# Residue-level changes in a minibinder against a Vibrio helicase

The site considered here poses a mixed chemical problem. Its centre is greasy and partly aromatic, which favors nonpolar side chains, but arginines and lysines surround it, and a strand at its edge exposes backbone groups that need hydrogen-bonding partners. A binder must therefore bury hydrophobic surface, satisfy a strand edge and cope with positive charge, all within one small interface. The target is a Superfamily II DNA and RNA helicase from Vibrio, and the chain shown may be only one domain of it.

Target sequence: MYHIESHMPASPASFNSSSAMSIPQSVFAQLSQASESRQWIFFTAECPRPTYGECLHYAVDVDKVMQLKASHQFSELEVVTRALQARSASAIVTSGRFSTIERHCLQSLAEDQGCQLVFLNDLQLHTPHMDRIH

The binder is a minibinder of 76 residues.

Starting binder sequence: NSNYVVEVDLTEKSLDIFLSILADYPNELERREEEGLNDLTDQEVFLRVIRRAERRFGDDVDEIMPDLMEIAERLQ

Three parts of the starting binder meet the target. The N-terminal segment and first strand run beside target residues R49 to K69. The first helix carries L15, L19 and L22 over F74, R82, F42, W40 and M66. The third helix adds I71 and R74 at the margin, near M66 and D63. The structures and the outcomes below are computed, not measured: a model generated each interface, and a scoring step predicted its effect on binding. Each variant is compared with the incumbent, the best design up to that point.

## 1. L15D

The first change is L15D, on the binder's first helix. In the starting design, L15 packs against the target's F74 and R82.

Carrying L15D, the binder is predicted to bind far worse than the incumbent, so the starting design stands. D15 still meets F74 but loses its packing on R82. New contacts made by N3, Y4 and V8 do not offset the change. The likely reason is that a charged carboxylate is a poor substitute for a nonpolar side chain against an aromatic ring.

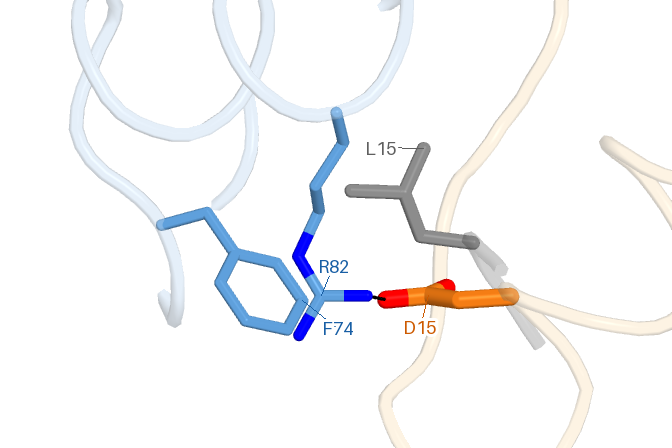
Close-up of L15D with the old side chain in gray, the new one in orange and target residues F74 and R82 in blue. These views use one predicted model apiece and draw its polar contacts as dashes; some don't hold up in repeat predictions, and the text doesn't count them.

## 2. L22M

The second change, L22M, lies further along the same helix. L22 packs on the target's W40, F42 and M66, while its backbone hydrogen-bonds to W40.

The predicted outcome of L22M is a large stabilization of the complex with the target, and the variant becomes the incumbent. M22 keeps every listed contact of L22. Elsewhere, binder L10 now packs on L68 and pairs with K69 through the backbone, and E7 packs on R49. Methionine's flexible, unbranched side chain may suit this greasy patch, but the contacts at position 22 do not themselves account for so large a gain.

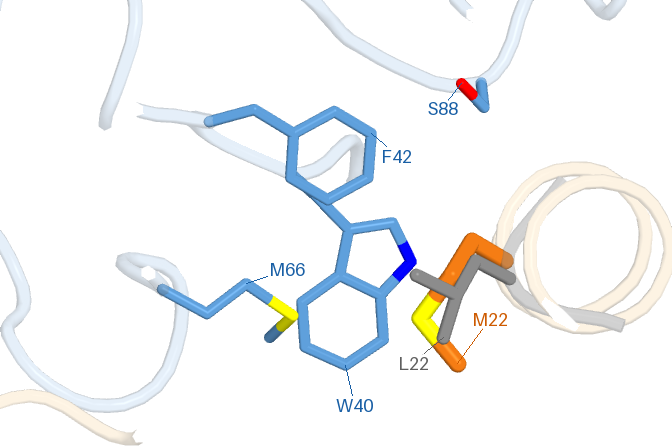
Close-up of L22M with target residues W40, F42, M66 and S88.

## 3. M22Y

The next change, M22Y, places an aromatic ring at the same position. M22 packs on W40, F42 and M66 and holds the backbone hydrogen bond to W40.

Probably, M22Y leaves the binder binding the target much less tightly, and M22 is retained. Y22 touches the same three residues and keeps the backbone bond, so the loss is not visible in its own contacts. Around it, L10 trades its backbone pairing with K69 for a bond to S71. Tyrosine is bulkier and more polar than methionine, which may make it costly to accommodate here.

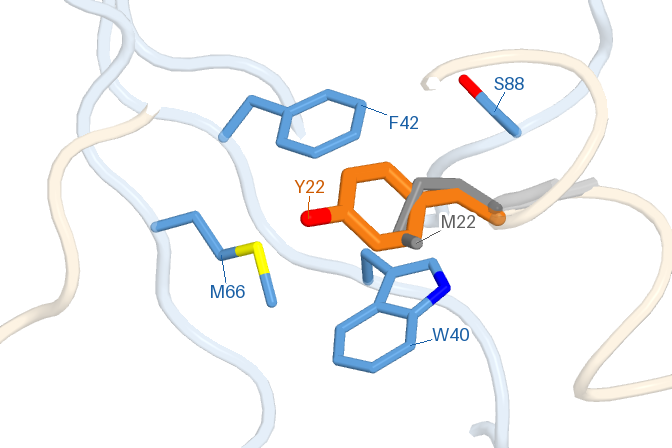
Close-up of M22Y with target residues W40, F42, M66 and S88.

## 4. Y25F

Y25F removes a single hydroxyl group from the first helix. The ring of Y25 packs on the target's W40.

Our model suggests that Y25F does not affect recognition of the target, and the incumbent is unchanged. F25 still packs on W40. The ring is common to both residues, so the hydroxyl is probably of little importance to this contact.

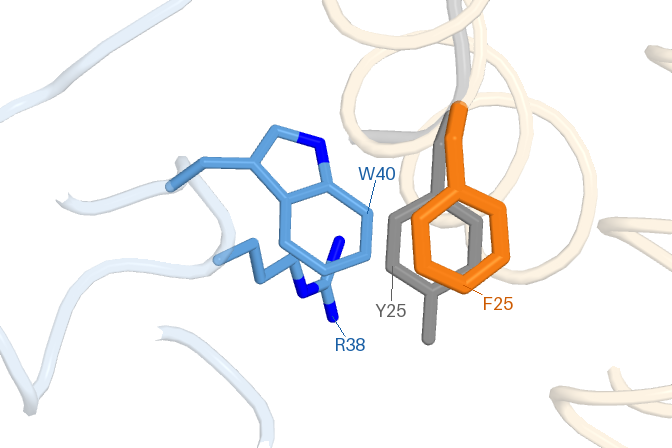
Close-up of Y25F with target residues R38 and W40.

## 5. D9E

D9E lengthens an acidic side chain on the binder's first strand. D9 makes only a marginal contact with the target's K69, although their charges are opposite.

Carrying D9E, the binder is expected to bind worse than the incumbent, which is kept. E9 has no lasting contact with the target. The neighborhood also suffers: V5 loses its backbone hydrogen bond to R49, and E7 loses both its packing and its salt bridge with that residue. The extra length evidently does not secure a pairing with K69, and the lost contacts at R49 may explain the decline.

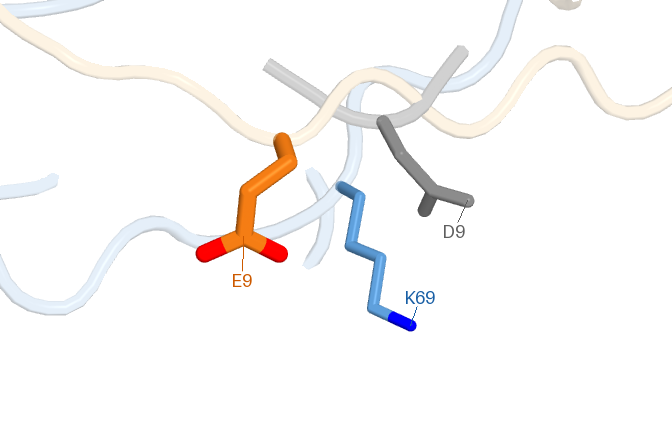
Close-up of D9E with target residue K69.

## 6. V8N

V8N puts a polar amide on the first strand. V8 packs on the target's M66, and its backbone pairs with Q67 and K69.

The modelled outcome of V8N is a less stable complex with the target, and V8 is retained. The binder's pose shifts, leaving N8 with only a faint contact to K69. Both backbone pairings at this position disappear, as do several contacts of V5, while E12 gains a salt bridge with R82. A polar side chain is probably a poor match for M66, though the shift as a whole may matter more than that one contact.

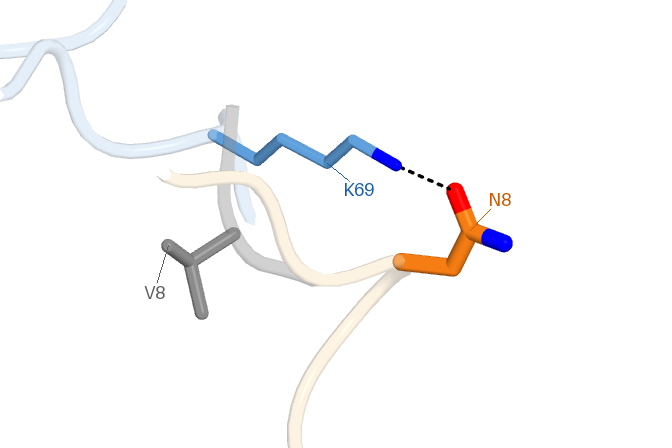
Close-up of V8N, with the old binder laid onto the new pose and target residue K69 drawn.

## 7. L10R

L10R introduces a positive charge at the end of the strand. L10 packs on the target's L68 and pairs through its backbone with K69 and S71.

Probably, L10R leaves the binder binding the target less tightly, so the incumbent remains in place. R10 keeps none of these contacts, and V5 and E7 each lose some of their packing. A new hydrogen bond from the side chain of R74 to the backbone of V65 does not make up the difference. Arginine gives up the nonpolar match with L68 and brings positive charge close to K69, a likely source of repulsion.

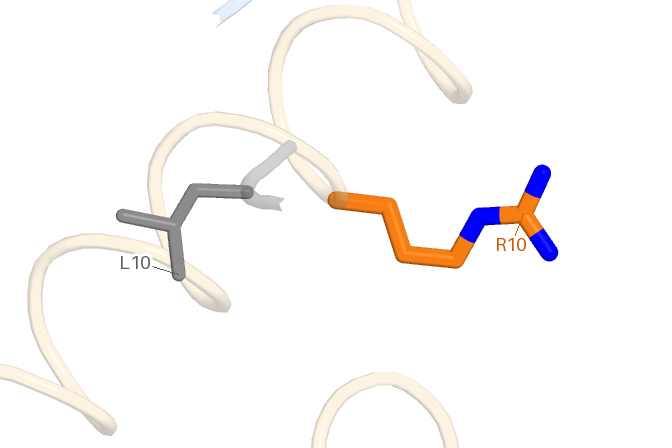
Close-up of L10R, with the old binder laid onto the new pose and no target residue close enough to be drawn.

## 8. D9Y

D9Y returns to position 9, this time exchanging the acid for an aromatic residue. D9 still does little more than graze K69.

Our model suggests that D9Y enhances recognition of the target, and the variant becomes the incumbent, now carrying both M22 and Y9. Y9 packs on K69, and V5 gains a contact with T51. The broad ring probably offers the long lysine side chain more surface than the short acid did.

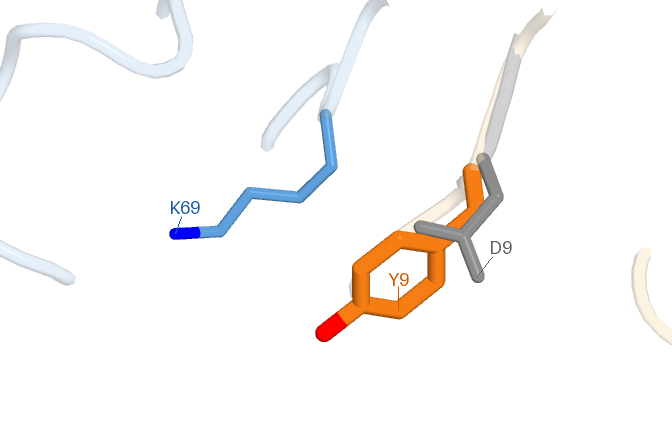
Close-up of D9Y with target residue K69.

## 9. E30D

E30D shortens an acid near the end of the first helix. E30 lies at the rim of the interface, where it scarcely reaches the target's R38.

Carrying E30D, the binder is predicted to bind like the incumbent, which is kept. D30 forms a salt bridge with R38, yet no benefit appears. E33 already pairs with this arginine, so a second acid may add little.

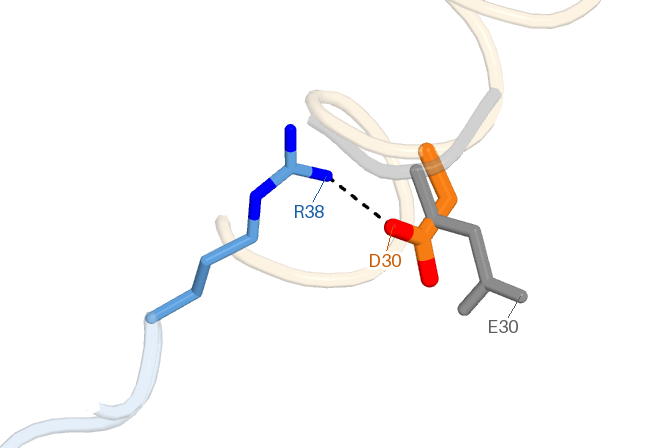
Close-up of E30D with target residue R38.

## 10. E12M

E12M replaces a charged residue with a nonpolar one in the loop before the first helix. In the incumbent, E12 packs on the target's F74.

The computed outcome of E12M leaves the stability of the complex unchanged, and E12 stays. M12 packs on both Q73 and F74. The added nonpolar contact is probably too peripheral to matter, and the negative charge does not seem to be needed here.

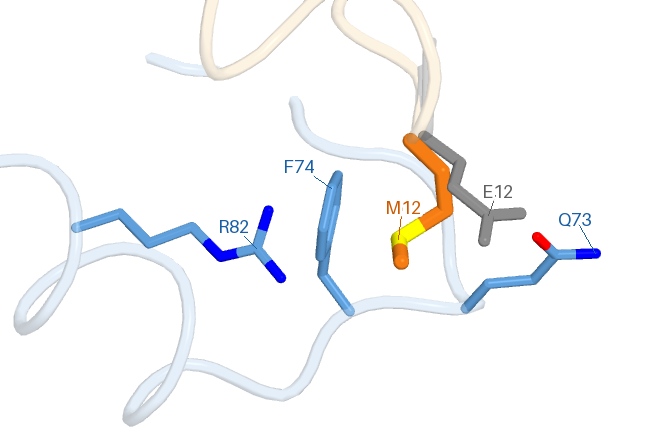
Close-up of E12M with target residues Q73, F74 and R82.

## 11. V6W

V6W places a large aromatic residue in the N-terminal segment. V6 meets the target through its backbone, which pairs with Q67.

Probably, V6W leaves the binder binding the target just as tightly, and the incumbent stands. W6 retains the pairing with Q67 and adds a backbone hydrogen bond to Y52. N3 and Y4 gain contacts nearby, while V5 loses its bond to R49. The indole itself shows no packing on the target, which may be why its extra bulk earns nothing.

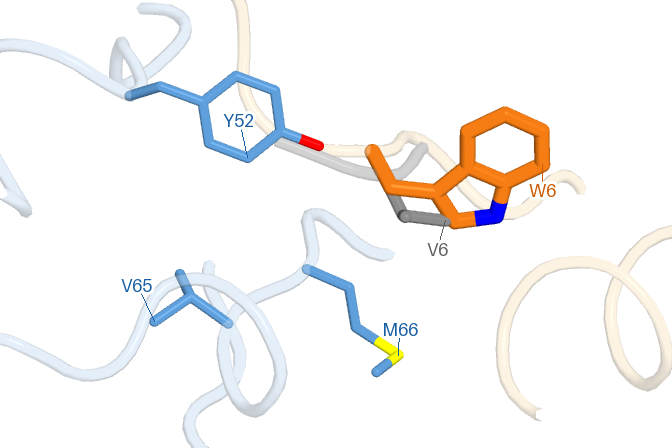
Close-up of V6W with target residues Y52, V65 and M66.

## 12. Y9F

Y9F tests the hydroxyl of the tyrosine now at position 9. Y9 packs on the target's K69.

Our model suggests that Y9F does not affect recognition of the target, so Y9 is retained. F9 packs on K69 as before, and E7 gains a salt bridge with the same lysine. The aromatic ring, rather than the hydroxyl, is probably what counts.

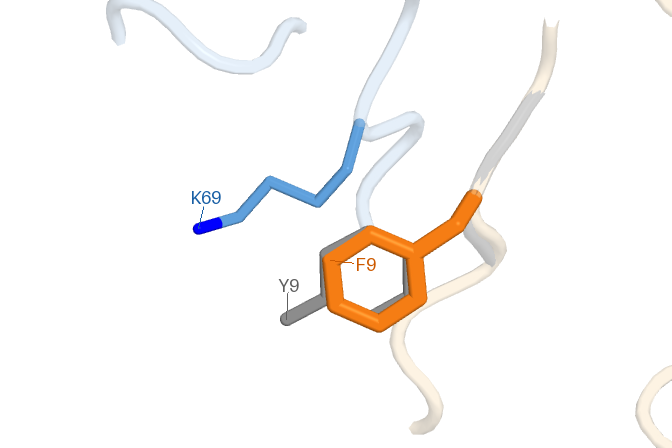
Close-up of Y9F with target residue K69.

## 13. M22A

M22A cuts the side chain at position 22 down to a methyl group. M22 packs on W40, F42 and M66, with its backbone bonded to W40.

Carrying M22A, the binder is predicted to perform about as well as the incumbent, which is not replaced. A22 keeps the backbone hydrogen bond but loses all three packing contacts. The contacts do not explain why so much lost packing carries no predicted cost.

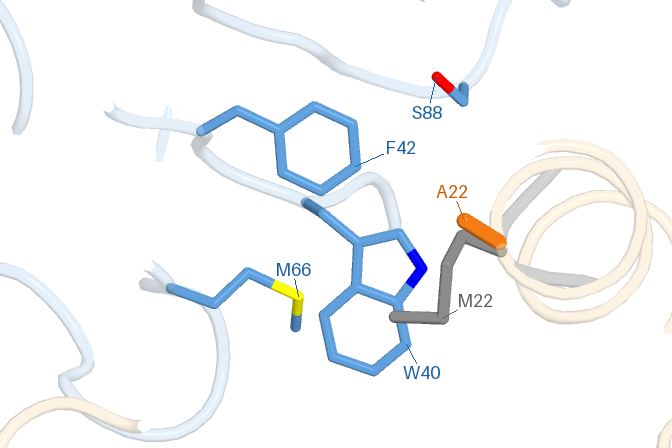
Close-up of M22A with target residues W40, F42, M66 and S88.

## 14. L29Q

L29Q exchanges a nonpolar side chain for a polar, uncharged one late in the first helix. L29 packs on the target's R38.

The expected outcome of L29Q is a complex no more and no less stable than before, and L29 stays. Q29 still packs on R38. In the N-terminal segment, N3 and Y4 gain contacts while V5 loses T51. At this charged rim, a polar side chain is probably as acceptable as a greasy one.

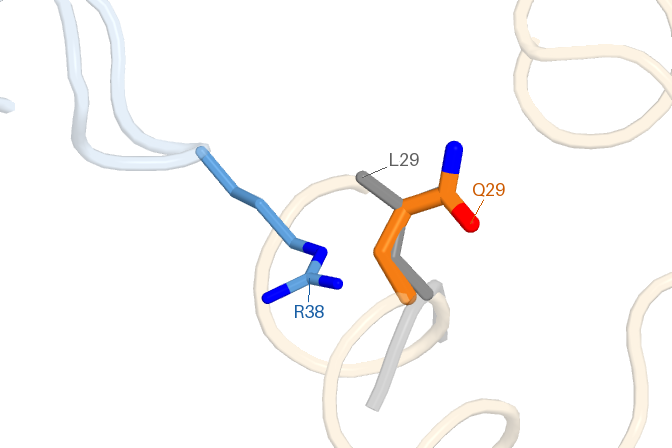
Close-up of L29Q with target residue R38.

## 15. M22L

M22L restores the original leucine, now in the presence of Y9. M22 makes the contacts described above with W40, F42 and M66.

Probably, M22L leaves the binder binding the target less tightly, and M22 is kept. L22 has the same listed contacts as methionine. Nearby, V6 gains packing on M66 while V8 loses it, and E7 forms a salt bridge with K69. The direction agrees with the earlier exchange at this position, but the contacts again offer no clear cause.

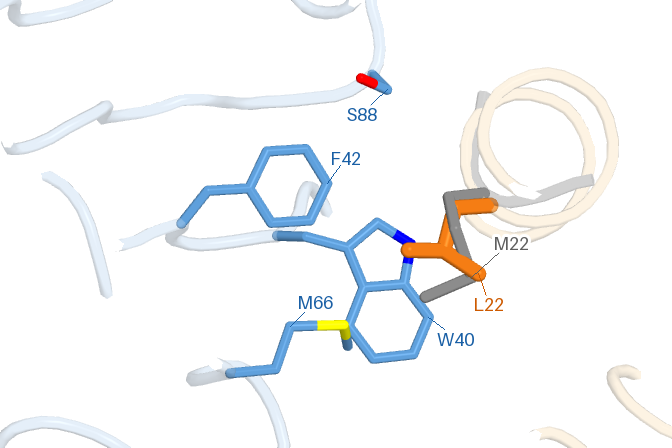
Close-up of M22L with target residues W40, F42, M66 and S88.

## 16. E7Q

E7Q removes a negative charge from the first strand. E7 packs on the target's R49 and K69 and forms a salt bridge with R49.

Our model suggests that E7Q does not affect recognition of the target, and the incumbent holds. Q7 keeps the packing and replaces the salt bridge with a hydrogen bond to Q67, while V8 loses its contact with M66. The new polar contact may compensate for the missing charge pair.

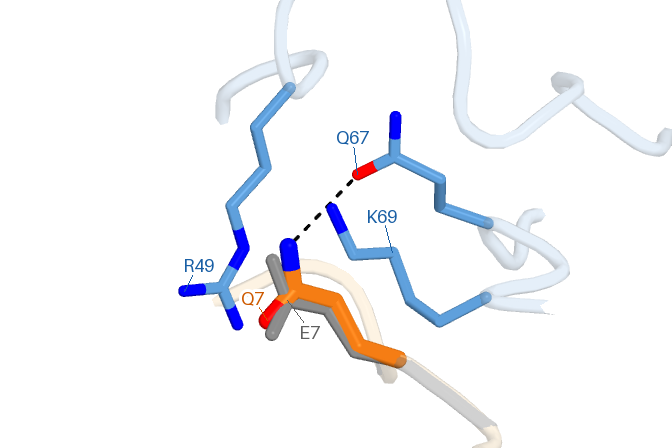
Close-up of E7Q with target residues R49, Q67 and K69.

## 17. L19I

L19I alters the shape of a nonpolar side chain in the middle of the first helix. L19 packs on the target's F42, R82 and A83.

Carrying L19I, the binder is expected to bind like the incumbent, and L19 remains. I19 keeps R82 and A83 but loses F42. A23 gains packing on A86, and R74 gives up its salt bridge with D63. Isoleucine is similar in size and equally nonpolar, which probably limits the effect.

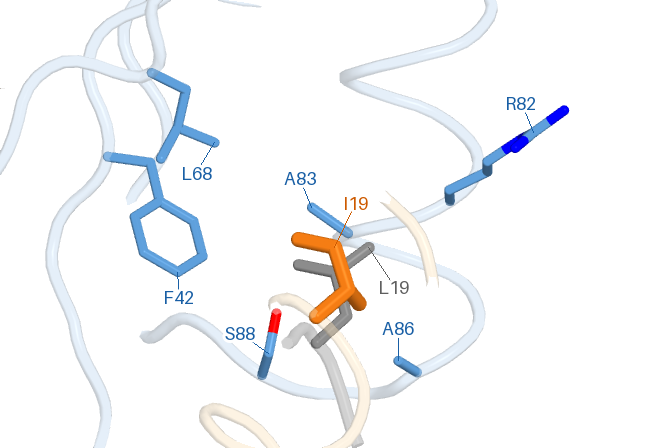
Close-up of L19I with target residues F42, L68, R82, A83, A86 and S88.

## 18. L19N

L19N makes the same position polar. L19 again starts from its contacts with F42, R82 and A83.

The predicted outcome of L19N leaves the complex about as stable as before, so the incumbent is retained. N19 packs on A86 alone. E7 gains a salt bridge with K69, and R74 loses the one with D63. The loss of nonpolar packing would suggest a penalty, and the contacts do not show why none is predicted.

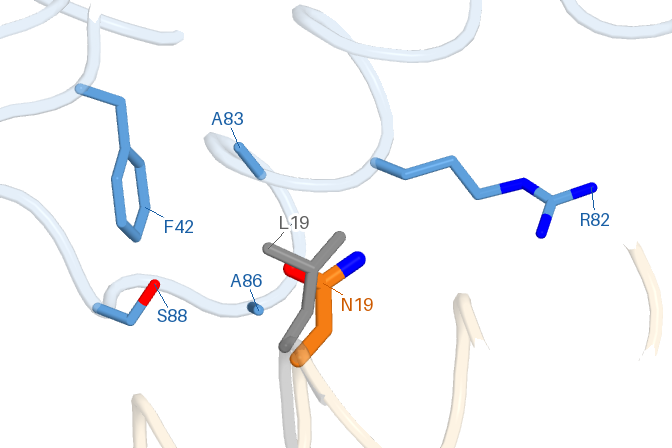
Close-up of L19N with target residues F42, R82, A83, A86 and S88.

## 19. L10I

L10I is a conservative change at the end of the first strand. L10 packs on the target's L68, and its backbone pairs with K69 and S71.

Probably, L10I leaves the binder binding the target just as tightly, and L10 is kept. I10 preserves both backbone pairings and packs on A70 instead of L68, while L15 gains packing on R82. A nonpolar side chain that leaves the strand pairing intact is probably sufficient here.

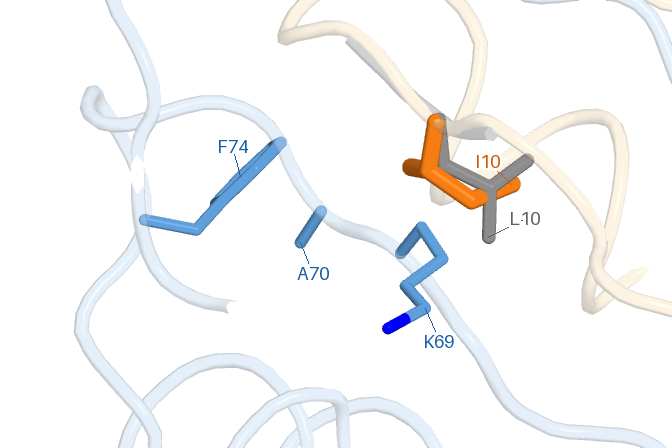
Close-up of L10I, with the old binder laid onto the new pose and target residues K69, A70 and F74 drawn.

## The best design and what the site favors

The best design overall is the variant reached with D9Y. It differs from the start by L22M and D9Y, and it is predicted to bind far better.

Final binder sequence: NSNYVVEVYLTEKSLDIFLSIMADYPNELERREEEGLNDLTDQEVFLRVIRRAERRFGDDVDEIMPDLMEIAERLQ

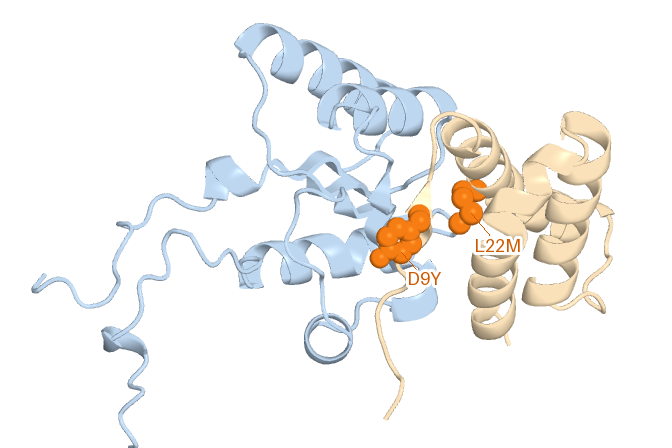
The whole final complex, with the target in pale blue, the binder in pale orange and the side chains that differ from the start as orange spheres.

The predictions favor a binder that pairs its first strand with the target's Q67 to S71 stretch and lays its first helix over W40, F42, M66 and F74. In the strand, positions 8 and 10 are best kept nonpolar: V8N and L10R both lose backbone pairing and are predicted to be worse, whereas L10I keeps it at no cost. Position 9 favors an aromatic ring against K69. Tyrosine and phenylalanine appear equivalent there, and neither acid does as well.

On the helix, position 15 calls for a nonpolar side chain beside F74 and should not carry a negative charge. Position 22 is sensitive but harder to read. Methionine and alanine are predicted to be equivalent, leucine is weaker and tyrosine much weaker, so bulk should be added there with caution. Position 19 tolerates leucine, isoleucine and asparagine, and position 25 needs its ring more than its hydroxyl.

The charged rim is more forgiving. An extra acid facing R38 brings no predicted gain, and glutamine can stand in for E7 beside R49. The changes tried at positions 6, 12 and 29 are likewise neutral. The predictions therefore favor protecting the strand pairing and the nonpolar contact at F74 before adding charge at the edges.